# Side-chain replacements in a minibinder against a molybdopterin synthase sulfur carrier subunit

The target was the molybdopterin synthase sulfur carrier subunit from Planctomycetota.

Target sequence: MRVEVLLFGPLADAAGRDSLSVNTDATQPTARDVLDALTQAQPAMRSMLTACRLAVNHAFADDATLIRAGDEVAVIGLVSGG

Starting binder sequence: QFVSEEEIRRIERQIIRLMIERKRARKRGASPEEIERLKRKIEALVELHSRVNPGVRFPGALQ

All structures and binding effects described here came from computation, and none was measured in an experiment.

## The first helix and the C-terminal loop

In the first trial, the p.Ile16Val change seemed to help predicted binding. Ile16, in the binder's first helix, had rested against the target's Ala55, His58, Ala59 and Phe60. Valine, one carbon smaller, let go of Ala59 but kept the others, and binder Phe58 lost touch with target Ile76. Lost contacts do not explain a gain, though the smaller side chain may have fitted a tight site more comfortably. This design became the parent, meaning the best so far and the basis for the next trial.

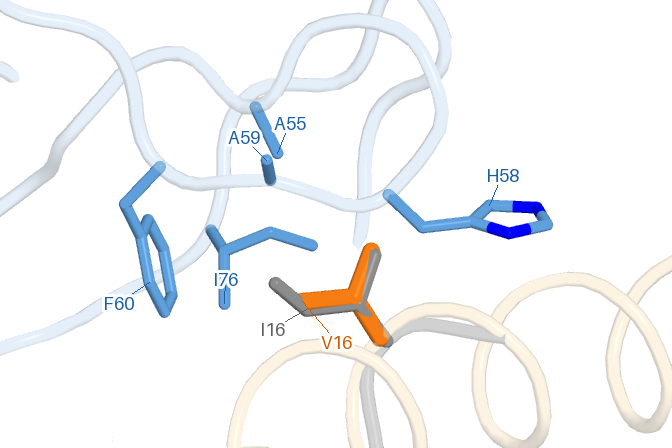
The p.Ile16Val site, with the old side chain in gray, the new one in orange, and target Ala55, His58, Ala59, Phe60 and Ile76 in blue. Dashes in these pictures mark polar contacts in a single prediction; the description keeps to bonds found in a majority of the models.

When introduced into this parent, p.Pro59Val improved modelled binding to the target. Pro59, in the loop after the binder's short strand, had lain against target Gly77 and Val79. Valine preserved those contacts and added a backbone-to-backbone hydrogen bond with Gly77, while binder Phe58 regained target Ile76. Proline has no backbone NH to donate, so supplying one was a plausible source of the gain. The replacement was carried forward alongside Val16.

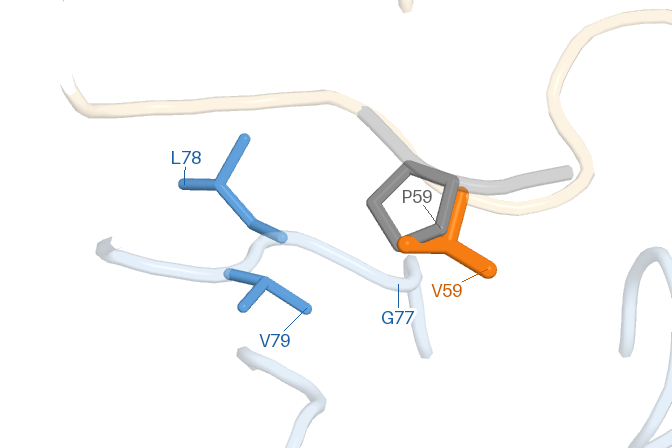
The p.Pro59Val replacement beside target Gly77, Leu78 and Val79.

## Charged side chains on the helices

Introducing p.Glu12Lys gave no real shift in predicted binding. Glutamate and lysine both leaned on target Phe60 from the first helix. That contact probably relied on the methylene groups they share, which would explain why it survived a reversal of charge. The parent kept Glu12.

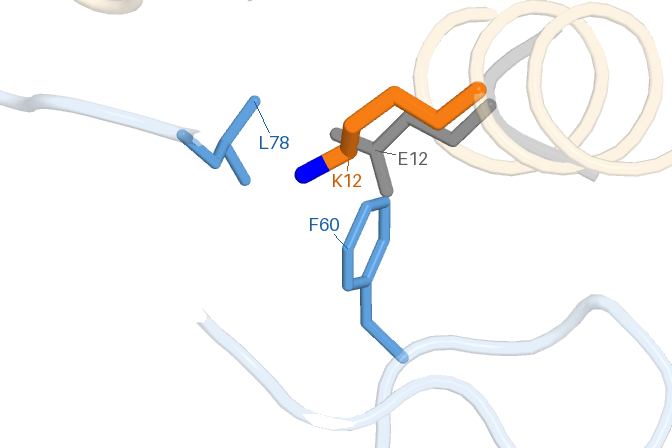
The p.Glu12Lys replacement with target Phe60 and Leu78.

With p.Glu47Asp, binding to the target was predicted to be comparable to the parent's. Position 47 sat in the binder's second helix, and neither residue made a lasting contact with the target. Shortening the side chain while keeping its charge apparently mattered little there, and Glu47 stayed.

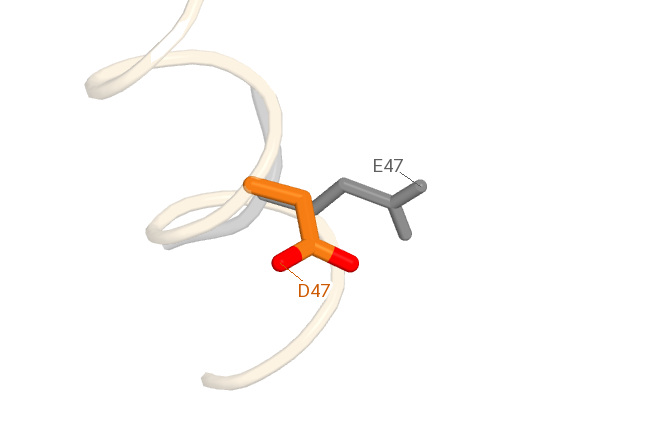
The p.Glu47Asp replacement, with no target residue near enough to be drawn.

The p.Arg24Lys replacement was binding-neutral in the model. Arg24, in the first helix, had formed a salt bridge with target Glu72, and lysine formed one too. Either positive group seemed able to serve this carboxylate, and the parent was left unchanged.

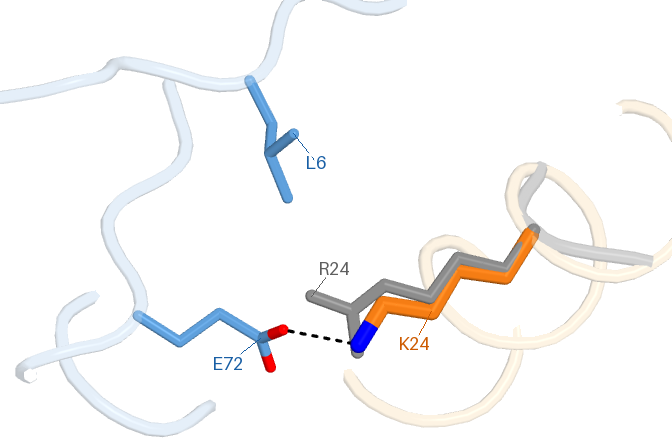
The p.Arg24Lys replacement near target Leu6 and Glu72.

## The short strand and the area around target Phe60

The p.Phe58Tyr change seemed to hurt predicted binding badly. Phe58, on the binder's strand, had nestled among target Phe60, Ile76 and Leu78. Tyrosine touched the same residues, and binder Val59 even picked up target Pro10, so the contacts alone did not account for the drop. One reasonable inference was that this hydrophobic patch accommodated the added hydroxyl poorly, since burying a polar group without a partner is costly. Phe58 was retained.

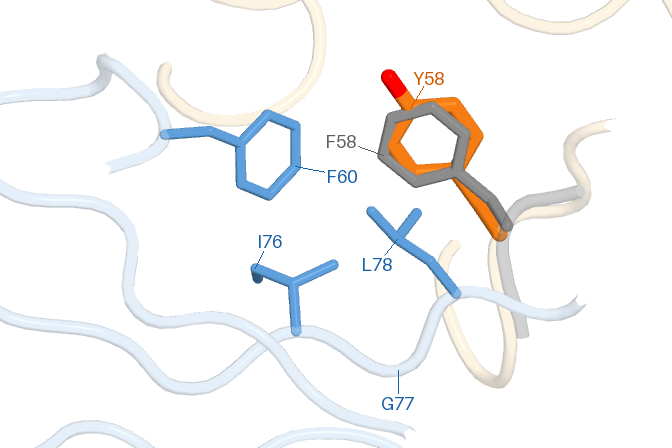
The p.Phe58Tyr replacement among target Phe60, Ile76, Gly77 and Leu78.

When introduced at the same position, p.Phe58Lys severely impaired computed binding. Lysine gave up target Phe60 and Ile76 and only grazed Leu78. Elsewhere, binder Lys27 reached target Asp18, binder Gly60 made a backbone hydrogen bond with target Gly77, and binder Val59 no longer nestled against that glycine. The new contacts apparently could not make up for removing an aromatic ring from a nonpolar patch. The replacement was dropped.

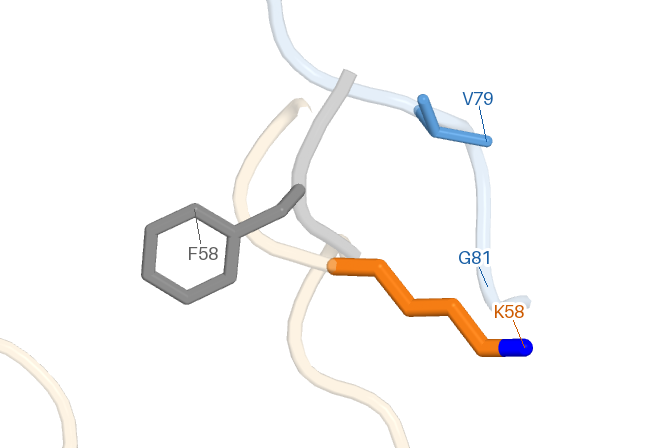
The p.Phe58Lys replacement, with the old binder overlaid on the new pose and target Val79 and Gly81 drawn.

Introducing p.Glu12Gln left predicted binding about where it had been. Glutamine, similar to glutamate in shape but uncharged, maintained the first helix's contact with target Phe60. Together with the lysine trial, this suggested that the binder did not need a negative charge at position 12. The parent again kept Glu12.

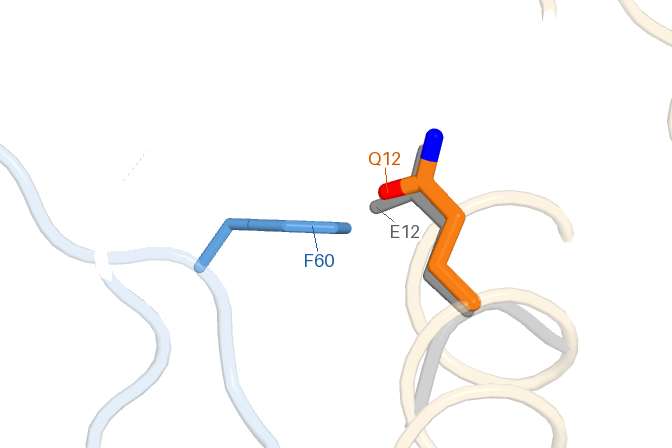
The p.Glu12Gln replacement next to target Phe60.

With p.Arg57Trp in the strand, binding was expected to be much like the parent's. Arg57 had made a backbone-to-backbone hydrogen bond with target Val79. Tryptophan held that bond and also spread over target Val79, Ser80 and Gly81. The extra contact brought no evident benefit, which suggested that this position contributed mostly through its main chain. Arg57 stayed.

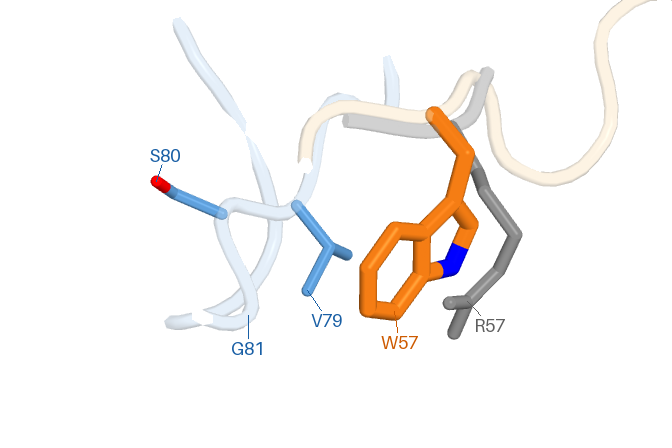
The p.Arg57Trp replacement alongside target Val79, Ser80 and Gly81.

One residue earlier in the strand, p.Val56Trp was neutral for modelled binding. Valine had touched target Leu78, and tryptophan extended that footprint to Val79 and Ser80. There was evidently room for a large ring, but these residues near the target's C-terminus may have been too exposed to reward covering them. The replacement was not kept.

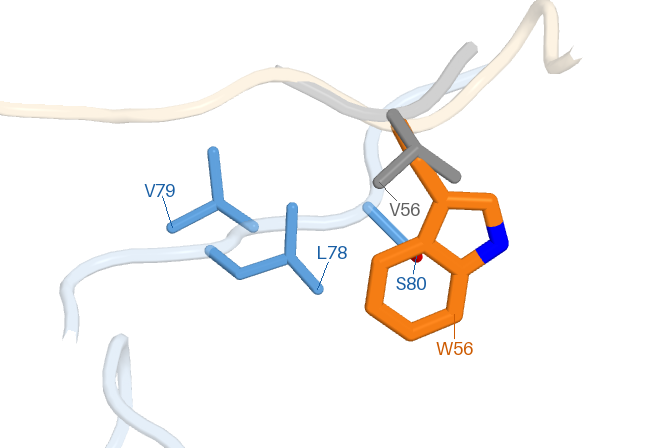
The p.Val56Trp replacement with target Leu78, Val79 and Ser80.

The p.Phe58Glu change appeared to do great harm to predicted binding. Where phenylalanine had engaged target Phe60, Ile76 and Leu78, glutamate found no stable partner, and the binder shifted on the target. The backbone hydrogen bonds from binder Gly55 to target Gly81 and from binder Arg57 to target Val79 disappeared, as did the contact between binder Arg13 and target His58. Phe58 thus looked like an anchor that helped hold the surrounding backbone in place, and it remained in the parent.

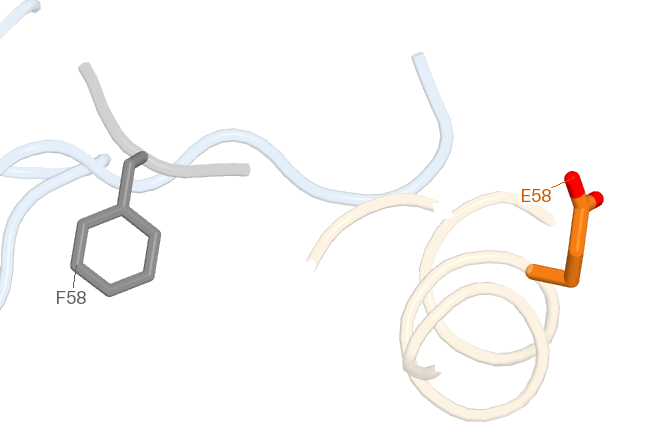
The p.Phe58Glu replacement, with the old binder overlaid on the new pose and no target residue close enough to be drawn.

## The helical face and the C-terminal segment

When introduced into the first helix, p.Arg17Tyr had no appreciable effect on computed binding. Arginine and tyrosine each lay against target His58. Both carry a flat group suited to resting on an imidazole ring, which may have made them interchangeable here. The parent kept Arg17.

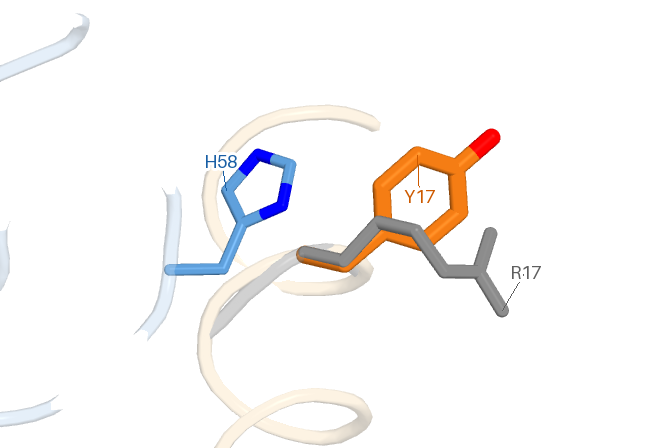
The p.Arg17Tyr replacement beside target His58.

Introducing p.Arg24Tyr produced no clear shift in predicted binding. The salt bridge to target Glu72 was lost, and the tyrosine settled against target Leu6 instead. Either the new contact offset the old one or neither contributed much, and the trial could not tell these readings apart. Arg24 was retained.

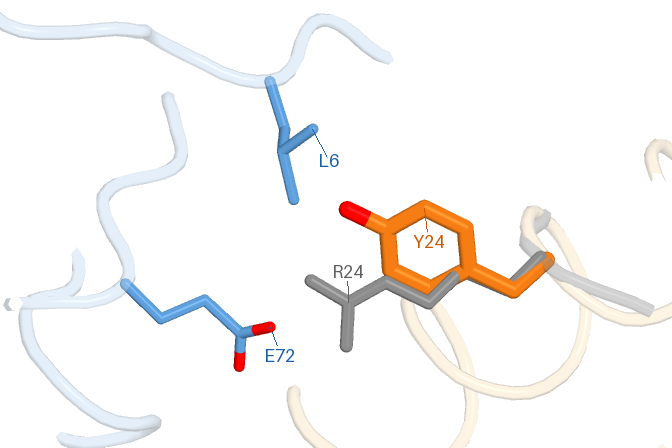
The p.Arg24Tyr replacement with target Leu6 and Glu72.

With p.Val16Phe, binding to the target was predicted to be far poorer. Valine had fitted against target Ala55, His58 and Phe60, whereas the phenylalanine variant could not be placed on the target reliably, so its contacts were unknown. Crowding was a likely explanation, and it agreed with the earlier preference for valine over the larger isoleucine. Val16 stayed.

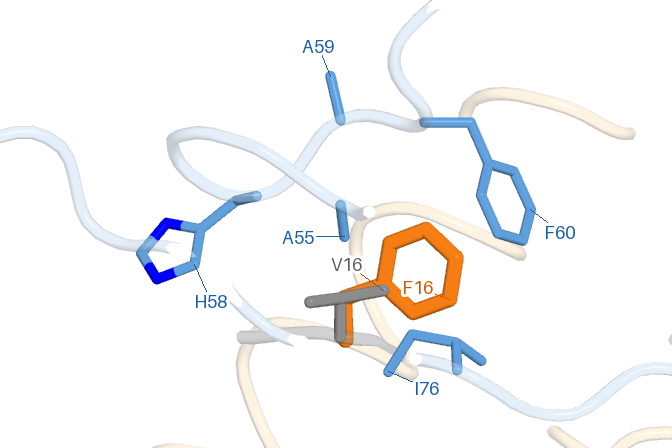
The p.Val16Phe replacement with target Ala55, His58, Ala59, Phe60 and Ile76.

In the C-terminal loop, p.Val59Leu was binding-neutral by prediction. Like valine, leucine touched target Gly77 and Val79 and made the backbone hydrogen bond to Gly77. This supported the idea that the earlier gain over proline came from the backbone NH more than from a particular side-chain shape. The parent kept Val59.

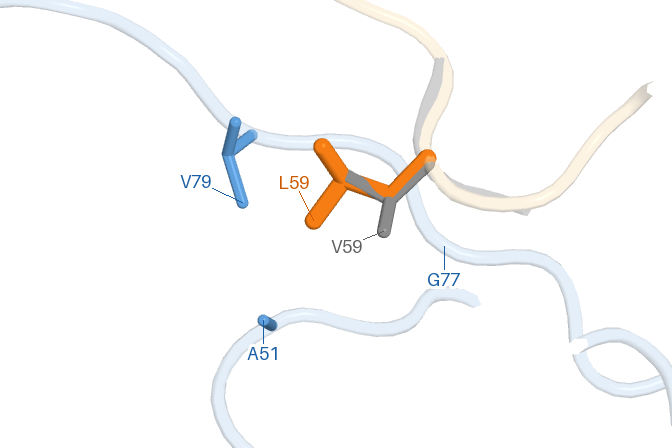
The p.Val59Leu replacement near target Ala51, Gly77 and Val79.

The p.Lys23Ile change seemed to hurt modelled binding. From the first helix, Lys23 had lain along target Phe8 and Asp18, donated a hydrogen bond to the backbone of target Leu7, and formed a salt bridge with Asp18. Isoleucine still touched Phe8 and Asp18 but could make neither polar interaction, and binder Ile20 lost its contact with Phe8. The site appeared to suit lysine's combination of a long nonpolar stem and a charged tip, and Lys23 was retained.

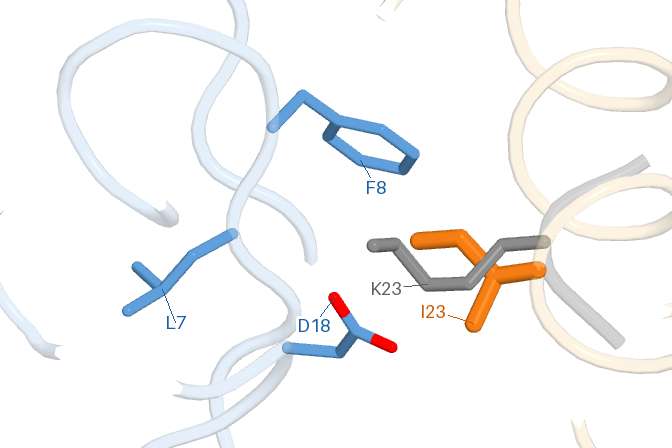
The p.Lys23Ile replacement beside target Leu7, Phe8 and Asp18.

When introduced into the parent, p.Glu12Arg impaired predicted binding. Arginine preserved the contact with target Phe60 but brought its positive charge close to target Arg53, so repulsion was a plausible cause. Charge alone could not be the whole story, because lysine had been tolerated here. Lysine had shown no such approach to Arg53, however, and arginine's longer reach may have made the difference. Glu12 stayed.

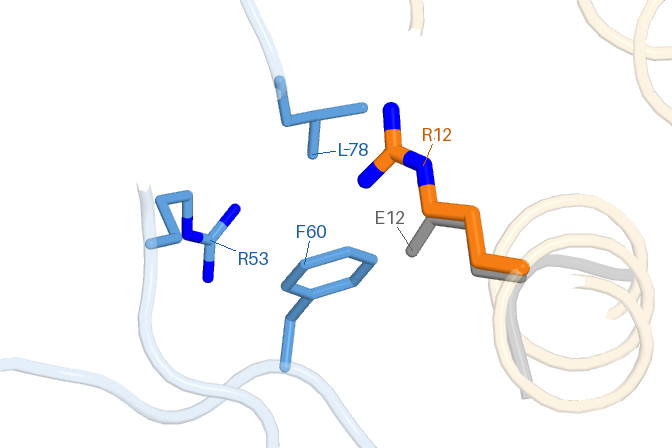
The p.Glu12Arg replacement with target Arg53, Phe60 and Leu78.

Introducing p.Val56Glu into the strand brought no notable change in computed binding. Glutamate kept valine's contact with target Leu78 and added a salt bridge to target Arg53. Surface salt bridges often barely repay the cost of stripping water from their charges, which may have been the case here. The replacement was not carried forward.

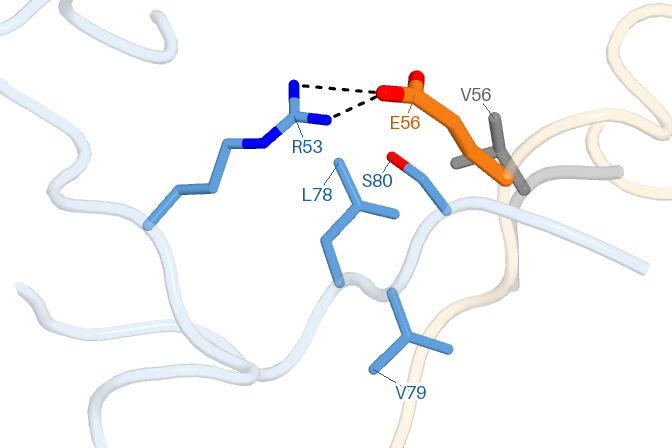
The p.Val56Glu replacement with target Arg53, Leu78, Val79 and Ser80.

## The interface as a whole

The best design carried p.Ile16Val and p.Pro59Val. It was predicted to bind far better than the starting binder, and its interface was modelled with confidence.

Final binder sequence: QFVSEEEIRRIERQIVRLMIERKRARKRGASPEEIERLKRKIEALVELHSRVNPGVRFVGALQ

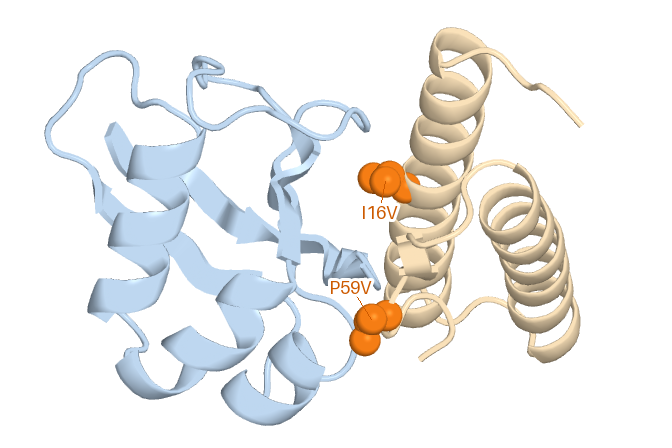
The whole final complex, with the target in pale blue, the binder in pale orange, and the side chains of binder Val16 and Val59 as orange spheres.

The predictions favored an interface carried by binder positions 16, 23, 58 and 59. Position 58 did best with phenylalanine against the target's Phe60, Ile76 and Leu78. Position 16 called for a small hydrophobic residue, with valine ahead of isoleucine. Position 23 preferred lysine, whose charged tip reached target Asp18 and the Leu7 backbone. Position 59 favored a residue able to make a backbone hydrogen bond with target Gly77, and valine and leucine served about equally.

Binder positions 17, 24, 47, 56 and 57 tolerated the replacements tried, but neither extra aromatic surface nor a new salt bridge improved predicted binding. The choices to avoid in the binder, by these predictions, were a hydroxyl or a charge at 58, a bulky ring at 16, a short nonpolar side chain such as isoleucine at 23, proline at 59, and arginine at 12, where it came close to the target's Arg53.